Engineer: Which surface does this minibinder cover on its target, a SIS domain-containing protein from Pseudomonadota?

The target sequence is YRNDASTFAIDKAAEALAATHRTRGRIEFYGVGNSGVVALDAQHKFFRLGVNTISYSDGHMQVMSATLLGPGDCVVVISNSGRTRDLMDACDIARRNGATTIVITATGSPLAAAGQLHLAADHPEGYDRYSPMVSRLLHLMIIDVLATTVALRIGGGRLQPLLREMKNNLRSKRYA

The starting binder is HDDEDEDEDEEEEEELEEIAEVVVKFVRENGISPDFAIRSLVRVFRSYLDESGIDDEDMLDRLLREFLRELEEN

Predicted structure:
């Protein structure tokens, strides 16, 4: 794994999230419908790596939470079409408040233009048979790569003691 | 059985091919090594199958073969 600065979007997004984690800034995941399920999976995946995050799948909560974000915070907005009004509003609000905005969405969409960092999630244009499974798996793959890259940037030595403590705490609950 | 198995295999194969295409595109756009991509795809697809209640170990193997085929062609 390289230490060099990267031009790839995934590396820039991972560095933003790692930096937010180091300063104990807020990391939030927004999505609705099927993308809300991906946002929840992202929260659980990052939490298992010791990165404190929260997800919102309700548009009102997304807008309200984005209003509270500021410099040093980061939001990841997930949308297949990139045309969902509440997600666009939340993204705009977070950006205006100084939070870093990462968007996982279709190239050329309004949401892709609204975010600071765009992780493209595109389907082949010439194939009309759309499957929710394909979209969900693509988004989950992007999240998995992002989470793994963040973990590598934070460093395994910092994560191992925390993960061990979490396992120990769960064993205590078994006896309860 | 003959007819139901063939229909399911055709639909399933089309979805696996599409997944492979979109994943290869993502992998290339972000300079992700094939080894890293394979490990990630295994984790994600197993989790998806578990959430969907699908218990089909062969489906993962077929997806990986489609991914490798797509990666080599491009």
């Amino acid at each position: 794994y390289r230490n060099d600065a990267s031009t790839f979007a995934i590396d820039k997004a991972a560095e933003a999230l790692a930096a937010t984690h180091r300063t104990r800034g807020r990391i939030e995941f927004y999505g609705v419908g099927n993308s809300g399920v991906v946002a929840l999976d992202a929260q659980h995946k990052f939490f298992r790596l010791g990165v404190n995050t929260i997800s919102y799948s309700d548009g009102h909560m997304q807008v309200m939470s984005a209003t509270l974000l500021g410099p040093g915070d980061c939001v990841v907005v997930i949308s297949n079409s990139g045309r969902t009004r509440d997600l666009m509003d939340a993204c705009d609000i977070a950006r205006r408040n100084g939070a870093t905005t990462i968007v996982i969405t279709a190239t050329g969409s309004p949401l892709a233009a609204a975010g600071q960092l765009h992780l493209a999630a595109d389907h082949p244009e010439g194939y009309d048979r759309y499957s929710p499974m394909v979209s969900r798996l693509l988004h989950l793959m992007i999240i998995d790569v992002l989470a793994t890259t963040v973990a590598l940037r934070i460093g395994g030595g910092r994560l191992q003691p925390l993960l061990r403590e979490m396992k120990n705490n769960l064993r205590s609950k078994r006896y309860a | 059985h003959d007819d139901e198995d063939e229909d399911e295999d055709e639909e399933e194969e089309e979805e696996l091919e599409e997944i492979a295409e979109v994943v290869v595109k993502f992998v290339r756009e972000n300079g992700i090594s094939p080894d890293f991509a394979i490990r990630s795809l295994v984790r994600v697809f197993r989790s998806y199958l578990d959430e969907s209640g699908i218990d089909d170990e062969d489906m993962l193997d077929r997806l990986l073969r489609e991914f490798l085929r797509e990666l080599e062609e491009n």

Analyst: Its first two helices cover a largely hydrophobic helical face, from target Met133 to Thr148, and neighbouring loops. All structures and binding outcomes here are computer predictions, not measurements.

Engineer: With the best design so far as the parent, what does p.Ala37Leu/p.Glu51Gln do in helix 2?

Analyst: It is expected to be a much weaker binder. Ala37 grazes target Met141, and Glu51 sits near target Asp41, a like charge. The mutant has no reliable pose, but crowding by leucine may outweigh any relief from repulsion.

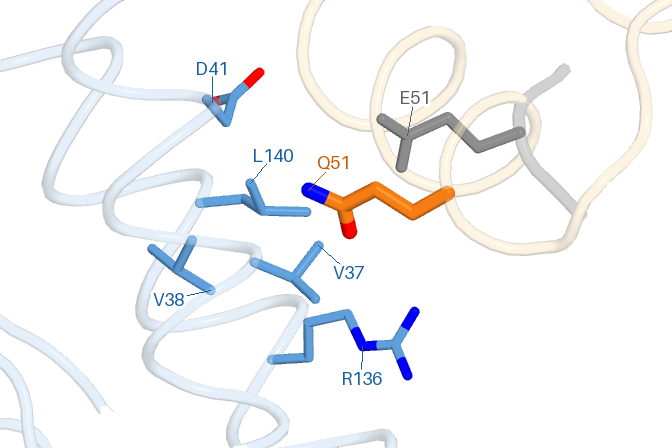
Mutation p.Glu51Gln near target Asp41 and Arg136, with the old side chain gray, the new orange and target residues blue. In every panel, a dashed line is a polar contact in that particular model; some don't hold up in repeat predictions, and the text doesn't count them.

Engineer: And p.Asn30Trp/p.Leu41Phe, in helices 1 and 2?

Analyst: Again, a much weaker binder is expected. Asn30 hydrogen-bonds to target Ile10's backbone, and Leu41 rests against target Met141. The larger rings may not fit, though no dependable pose emerges to show it.

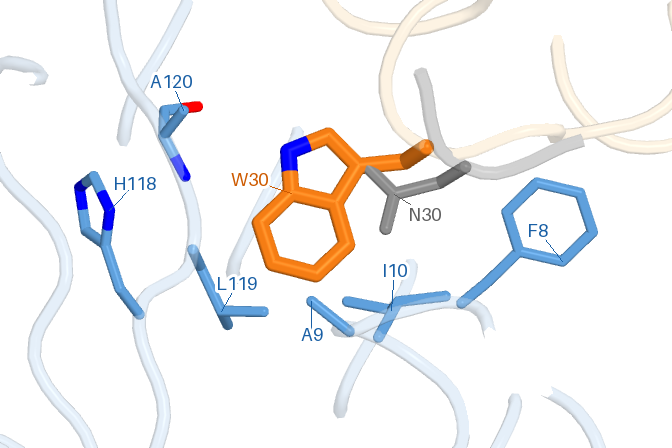
Mutation p.Asn30Trp, laid onto the parent's pose, near target Phe8 and Ile10.

Engineer: What about p.Glu14Tyr/p.Asn30Trp, both in helix 1?

Analyst: The prediction is a far weaker binder. Tyr14 trades a salt bridge with target Arg129 for packing, while Trp30 meets target Ile10, Leu119 and Ile142 without the backbone hydrogen bond. The pose shifts, suggesting that bulk replaces these polar links poorly.

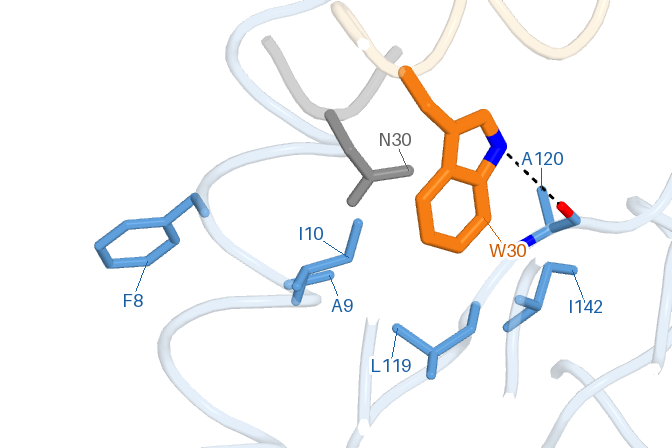
Mutation p.Asn30Trp beside target Ile10, Leu119 and Ile142.

Engineer: How does p.Glu18Phe/p.Phe26Tyr fare, in the same helix?

Analyst: It is expected to bind more weakly. Phe18 keeps glutamate's contact with target Val134 and adds Tyr127. Tyr26 keeps target Ile142 but exchanges Met141 and Val145 for Leu138, and binder Asn30 loses its hydrogen bond. A hydroxyl may suit this greasy patch badly.

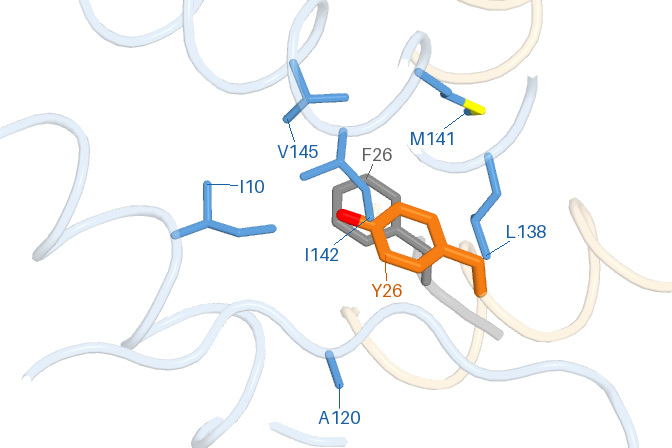
Mutation p.Phe26Tyr among target Leu138, Met141, Ile142 and Val145.

Engineer: And p.Phe26Leu/p.Ala37Val?

Analyst: That gives a much weaker predicted binder, with no trustworthy pose. Leucine may underfill the ring's place, or branched valine may crowd target Met141.

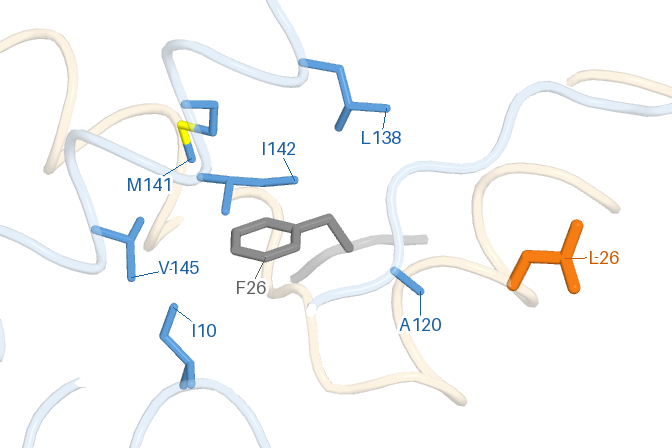
Mutation p.Phe26Leu, laid onto the parent's pose, near target Met141, Ile142 and Val145.

Engineer: What follows from p.Glu14Trp/p.Ala37Ile?

Analyst: Expect a far weaker binder. The salt bridge to target Arg129 goes, Trp14 lies against target Leu137, and Ile37 presses on target Met141. The binder shifts and its Ile32 leaves target Val145, so the added bulk seems to displace it.

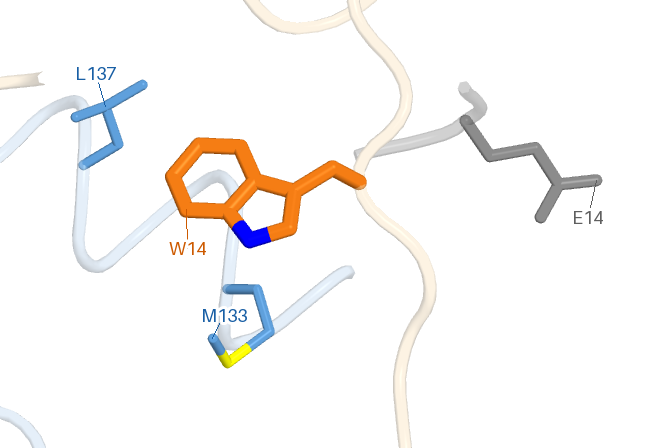
Mutation p.Glu14Trp near target Met133 and Leu137, with the old binder laid onto the new pose.

Engineer: What of p.Glu29Ala/p.Met59Phe, in helices 1 and 3?

Analyst: This design is expected to be a weaker binder. Ala29 removes a like charge near target Asp122, and Phe59 reaches target Met133, where methionine has no steady contact. Both look helpful, so the contacts leave the result unexplained.

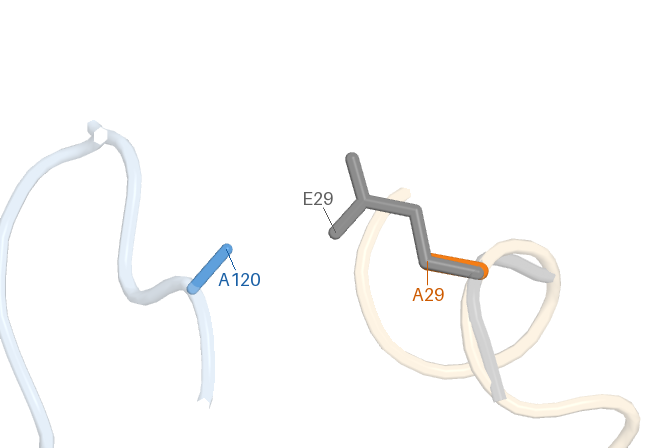
Mutation p.Glu29Ala near target Ala120.

Engineer: And p.Leu41Asn/p.Arg43Glu, in helix 2?

Analyst: A much weaker binder is predicted, and its pose is uncertain. Leu41's hydrophobic partner, target Met141, would face a polar amide. Arg43's salt bridge with target Asp144 would give way to probable repulsion.

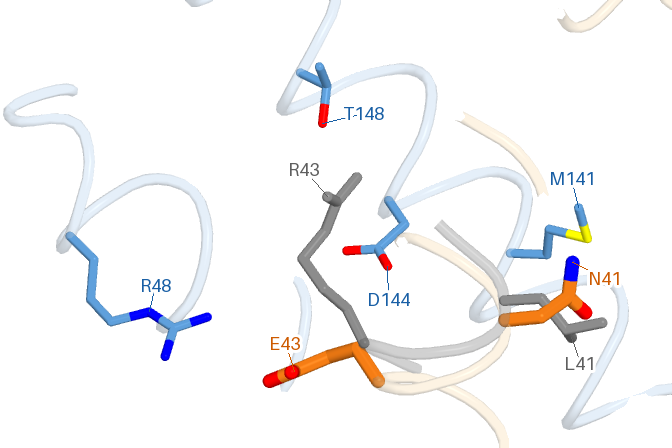
Mutations p.Leu41Asn/p.Arg43Glu near target Met141 and Asp144.

Engineer: How about p.Glu21Gln/p.Ile32Val, in helix 1 and the following loop?

Analyst: It is expected to be a stronger binder and becomes the parent. Position 21 only brushes target Pro124 either way, and Val32 touches target Val145 more lightly than isoleucine. Binder Ile19 and Phe45 gain target Met133. Shedding charge near an acidic target loop may help, but neither mutation is isolated.

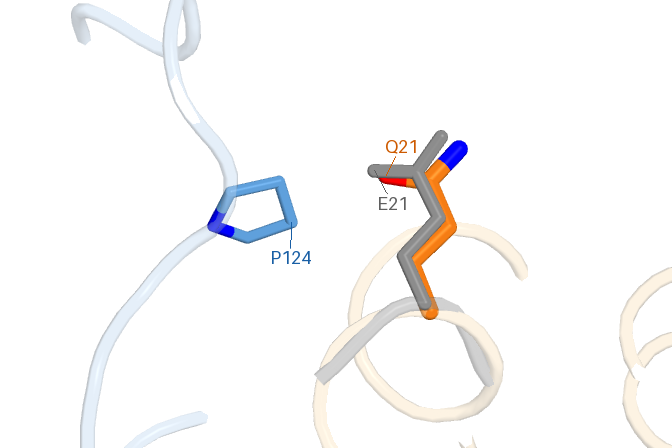
Mutation p.Glu21Gln beside target Pro124.

Engineer: What does p.Glu18Gln/p.Phe36Ile do, in helices 1 and 2?

Analyst: This is a stronger predicted binder, so both mutations carry forward. Gln18 gives up a hydrogen bond to target His123, keeps Val134 and adds Pro124 and Tyr127. Ile36 largely withdraws from target Val145 and Thr148.

Binder Glu17 now hydrogen-bonds to target Tyr127, binder Gln21 to target Glu125's backbone, and binder Lys25 forms a salt bridge with target Asp122. Helix 1 appears better seated against this loop.

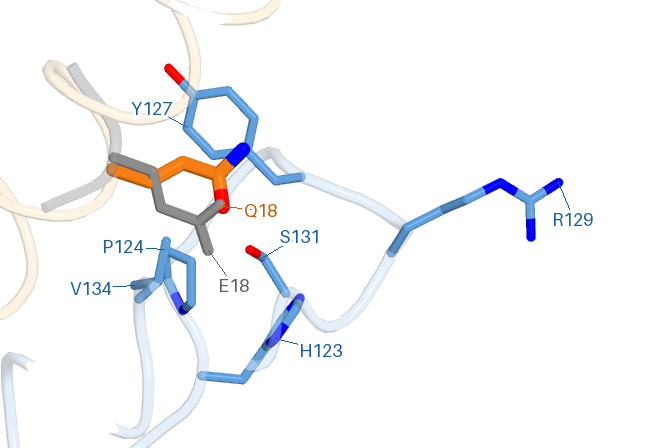
Mutation p.Glu18Gln among target His123, Pro124, Tyr127 and Val134.

Engineer: And p.Ile19Val/p.Val22Ala, in helix 1?

Analyst: Predicted binding is about the same, and the parent stays. Val19 still meets target Val134 and Leu137, while Ala22 keeps target Pro124 and Leu138 but loses Val134. Smaller side chains seem tolerated, although binder Glu17 and Gln21 lose their hydrogen bonds.

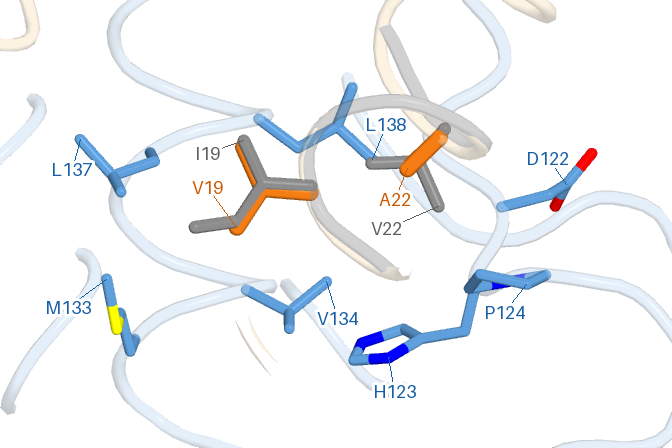
Mutations p.Ile19Val/p.Val22Ala near target Pro124, Val134, Leu137 and Leu138.

Engineer: What happens with p.Glu17Gln/p.Val32Phe?

Analyst: The result is expected to be a much weaker binder. Gln17 drops the hydrogen bond to target Tyr127. Phe32 reaches target Ile10 as well as Val145, but binder Gln18 and Ile19 leave target Val134. Perhaps the ring levers helix 1 away.

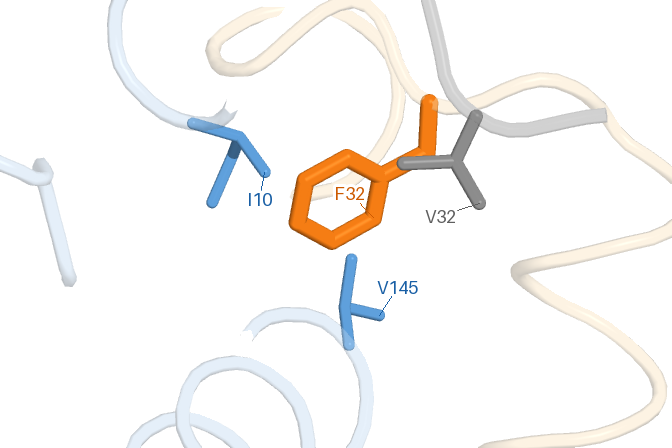
Mutation p.Val32Phe beside target Ile10 and Val145.

Engineer: And p.Phe26Ala/p.Arg43Leu?

Analyst: It comes out as a weaker predicted binder. Alanine cannot match the ring's packing against target Ile10, Met141, Ile142 and Val145, and leucine cannot form a salt bridge with target Asp144. Either loss could be responsible.

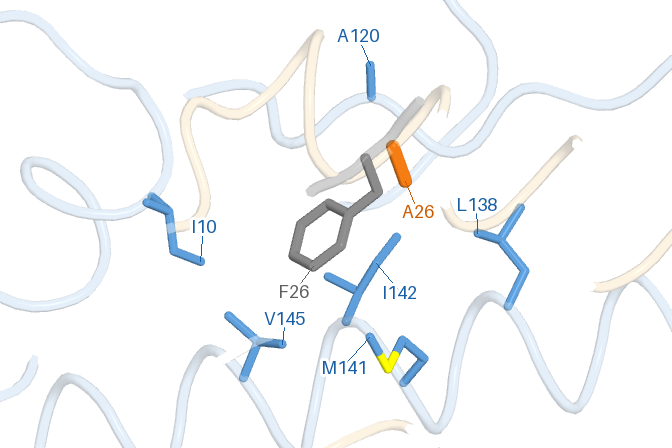
Mutation p.Phe26Ala among target Ile10, Met141, Ile142 and Val145.

Engineer: How does p.Glu15Lys/p.Glu51Tyr compare, in helices 1 and 2?

Analyst: A weaker binder is expected. Lys15 loses glutamate's hydrogen bond to target Ser131. In this parent Glu51 forms a salt bridge with target Arg136, which tyrosine merely skims. Both acids seem well matched to their partners.

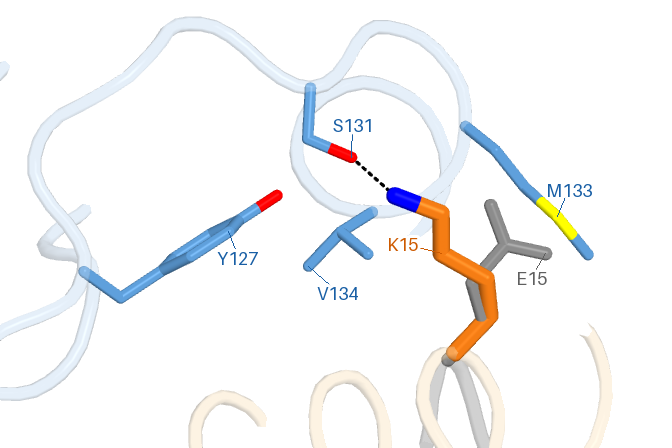
Mutation p.Glu15Lys near target Ser131, Met133 and Val134.

Engineer: What about p.Gln18Tyr/p.Val22Ile?

Analyst: The model expects a weaker binder. Both keep their packing and reach target His123, Tyr18 through a hydrogen bond. However, binder Glu15, Glu17 and Gln21 lose their hydrogen bonds, suggesting that the extra volume disturbs the fit along the loop.

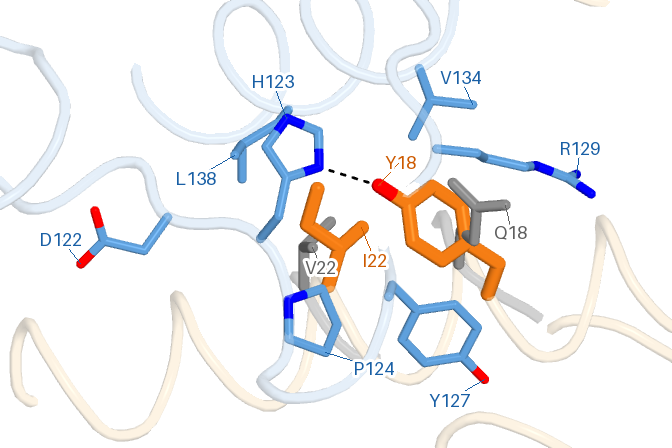
Mutations p.Gln18Tyr/p.Val22Ile among target His123, Pro124, Tyr127 and Val134.

Engineer: And p.Glu17Asp/p.Ala37Ile?

Analyst: It is expected to be a far weaker binder. Asp17 seems too short to hydrogen-bond to target Tyr127, and Ile37 pushes against target Met141, which alanine only grazes. Binder Gln21's hydrogen bond and Lys25's salt bridge also go.

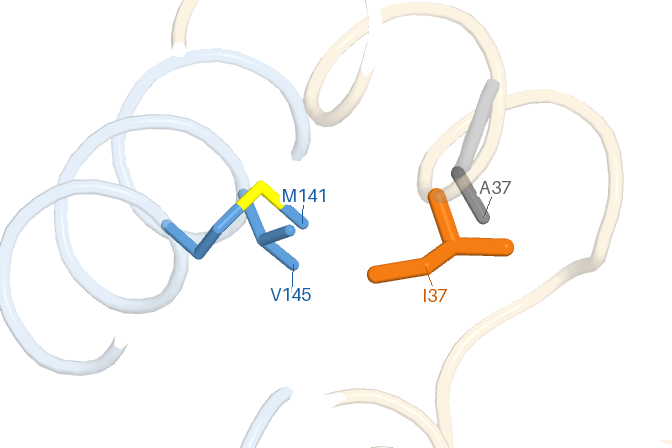
Mutation p.Ala37Ile beside target Met141 and Val145.

Engineer: Which design is best overall?

Analyst: The one carrying p.Glu18Gln/p.Glu21Gln/p.Ile32Val/p.Phe36Ile is expected to be a much stronger binder than the start, with a confidently modelled interface.

Its sequence is HDDEDEDEDEEEEEELEQIAQVVVKFVRENGVSPDIAIRSLVRVFRSYLDESGIDDEDMLDRLLREFLRELEEN

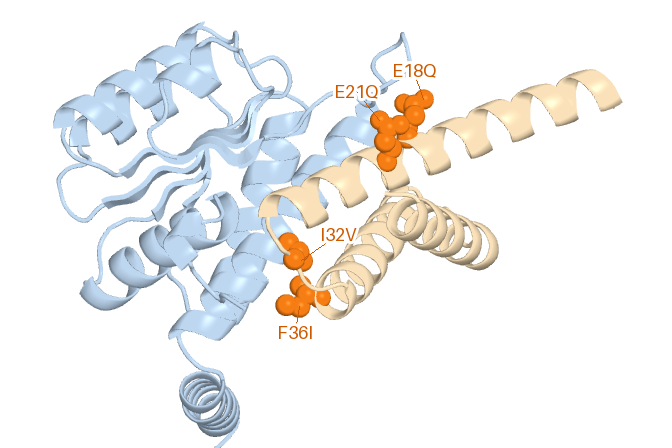
The final complex, target pale blue and binder pale orange, with side chains that differ from the start as orange spheres.

Engineer: So what does this target want from a binder?

Analyst: The predictions favor a hydrophobic centre, with binder Phe26 against target Ile10, Met141, Ile142 and Val145. Modest aliphatic side chains at binder positions 19, 22, 23, 32, 41 and 44 cover the helical face, alongside binder Phe45 and Tyr48.

Around that, they favor matched polar partners. Binder Glu15, Glu17, Gln18, Gln21 and Lys25 line the target loop from Asp122 to Ser131, and binder Asn30 holds target Ile10's backbone. Binder Arg43 and Glu51 pair with target Asp144 and Arg136.

They disfavor enlarging binder Ala37, replacing Phe26, breaking those polar links, or putting aromatic rings at binder positions 14, 18, 30 and 32. Because the mutations come in pairs, each individual preference remains an inference.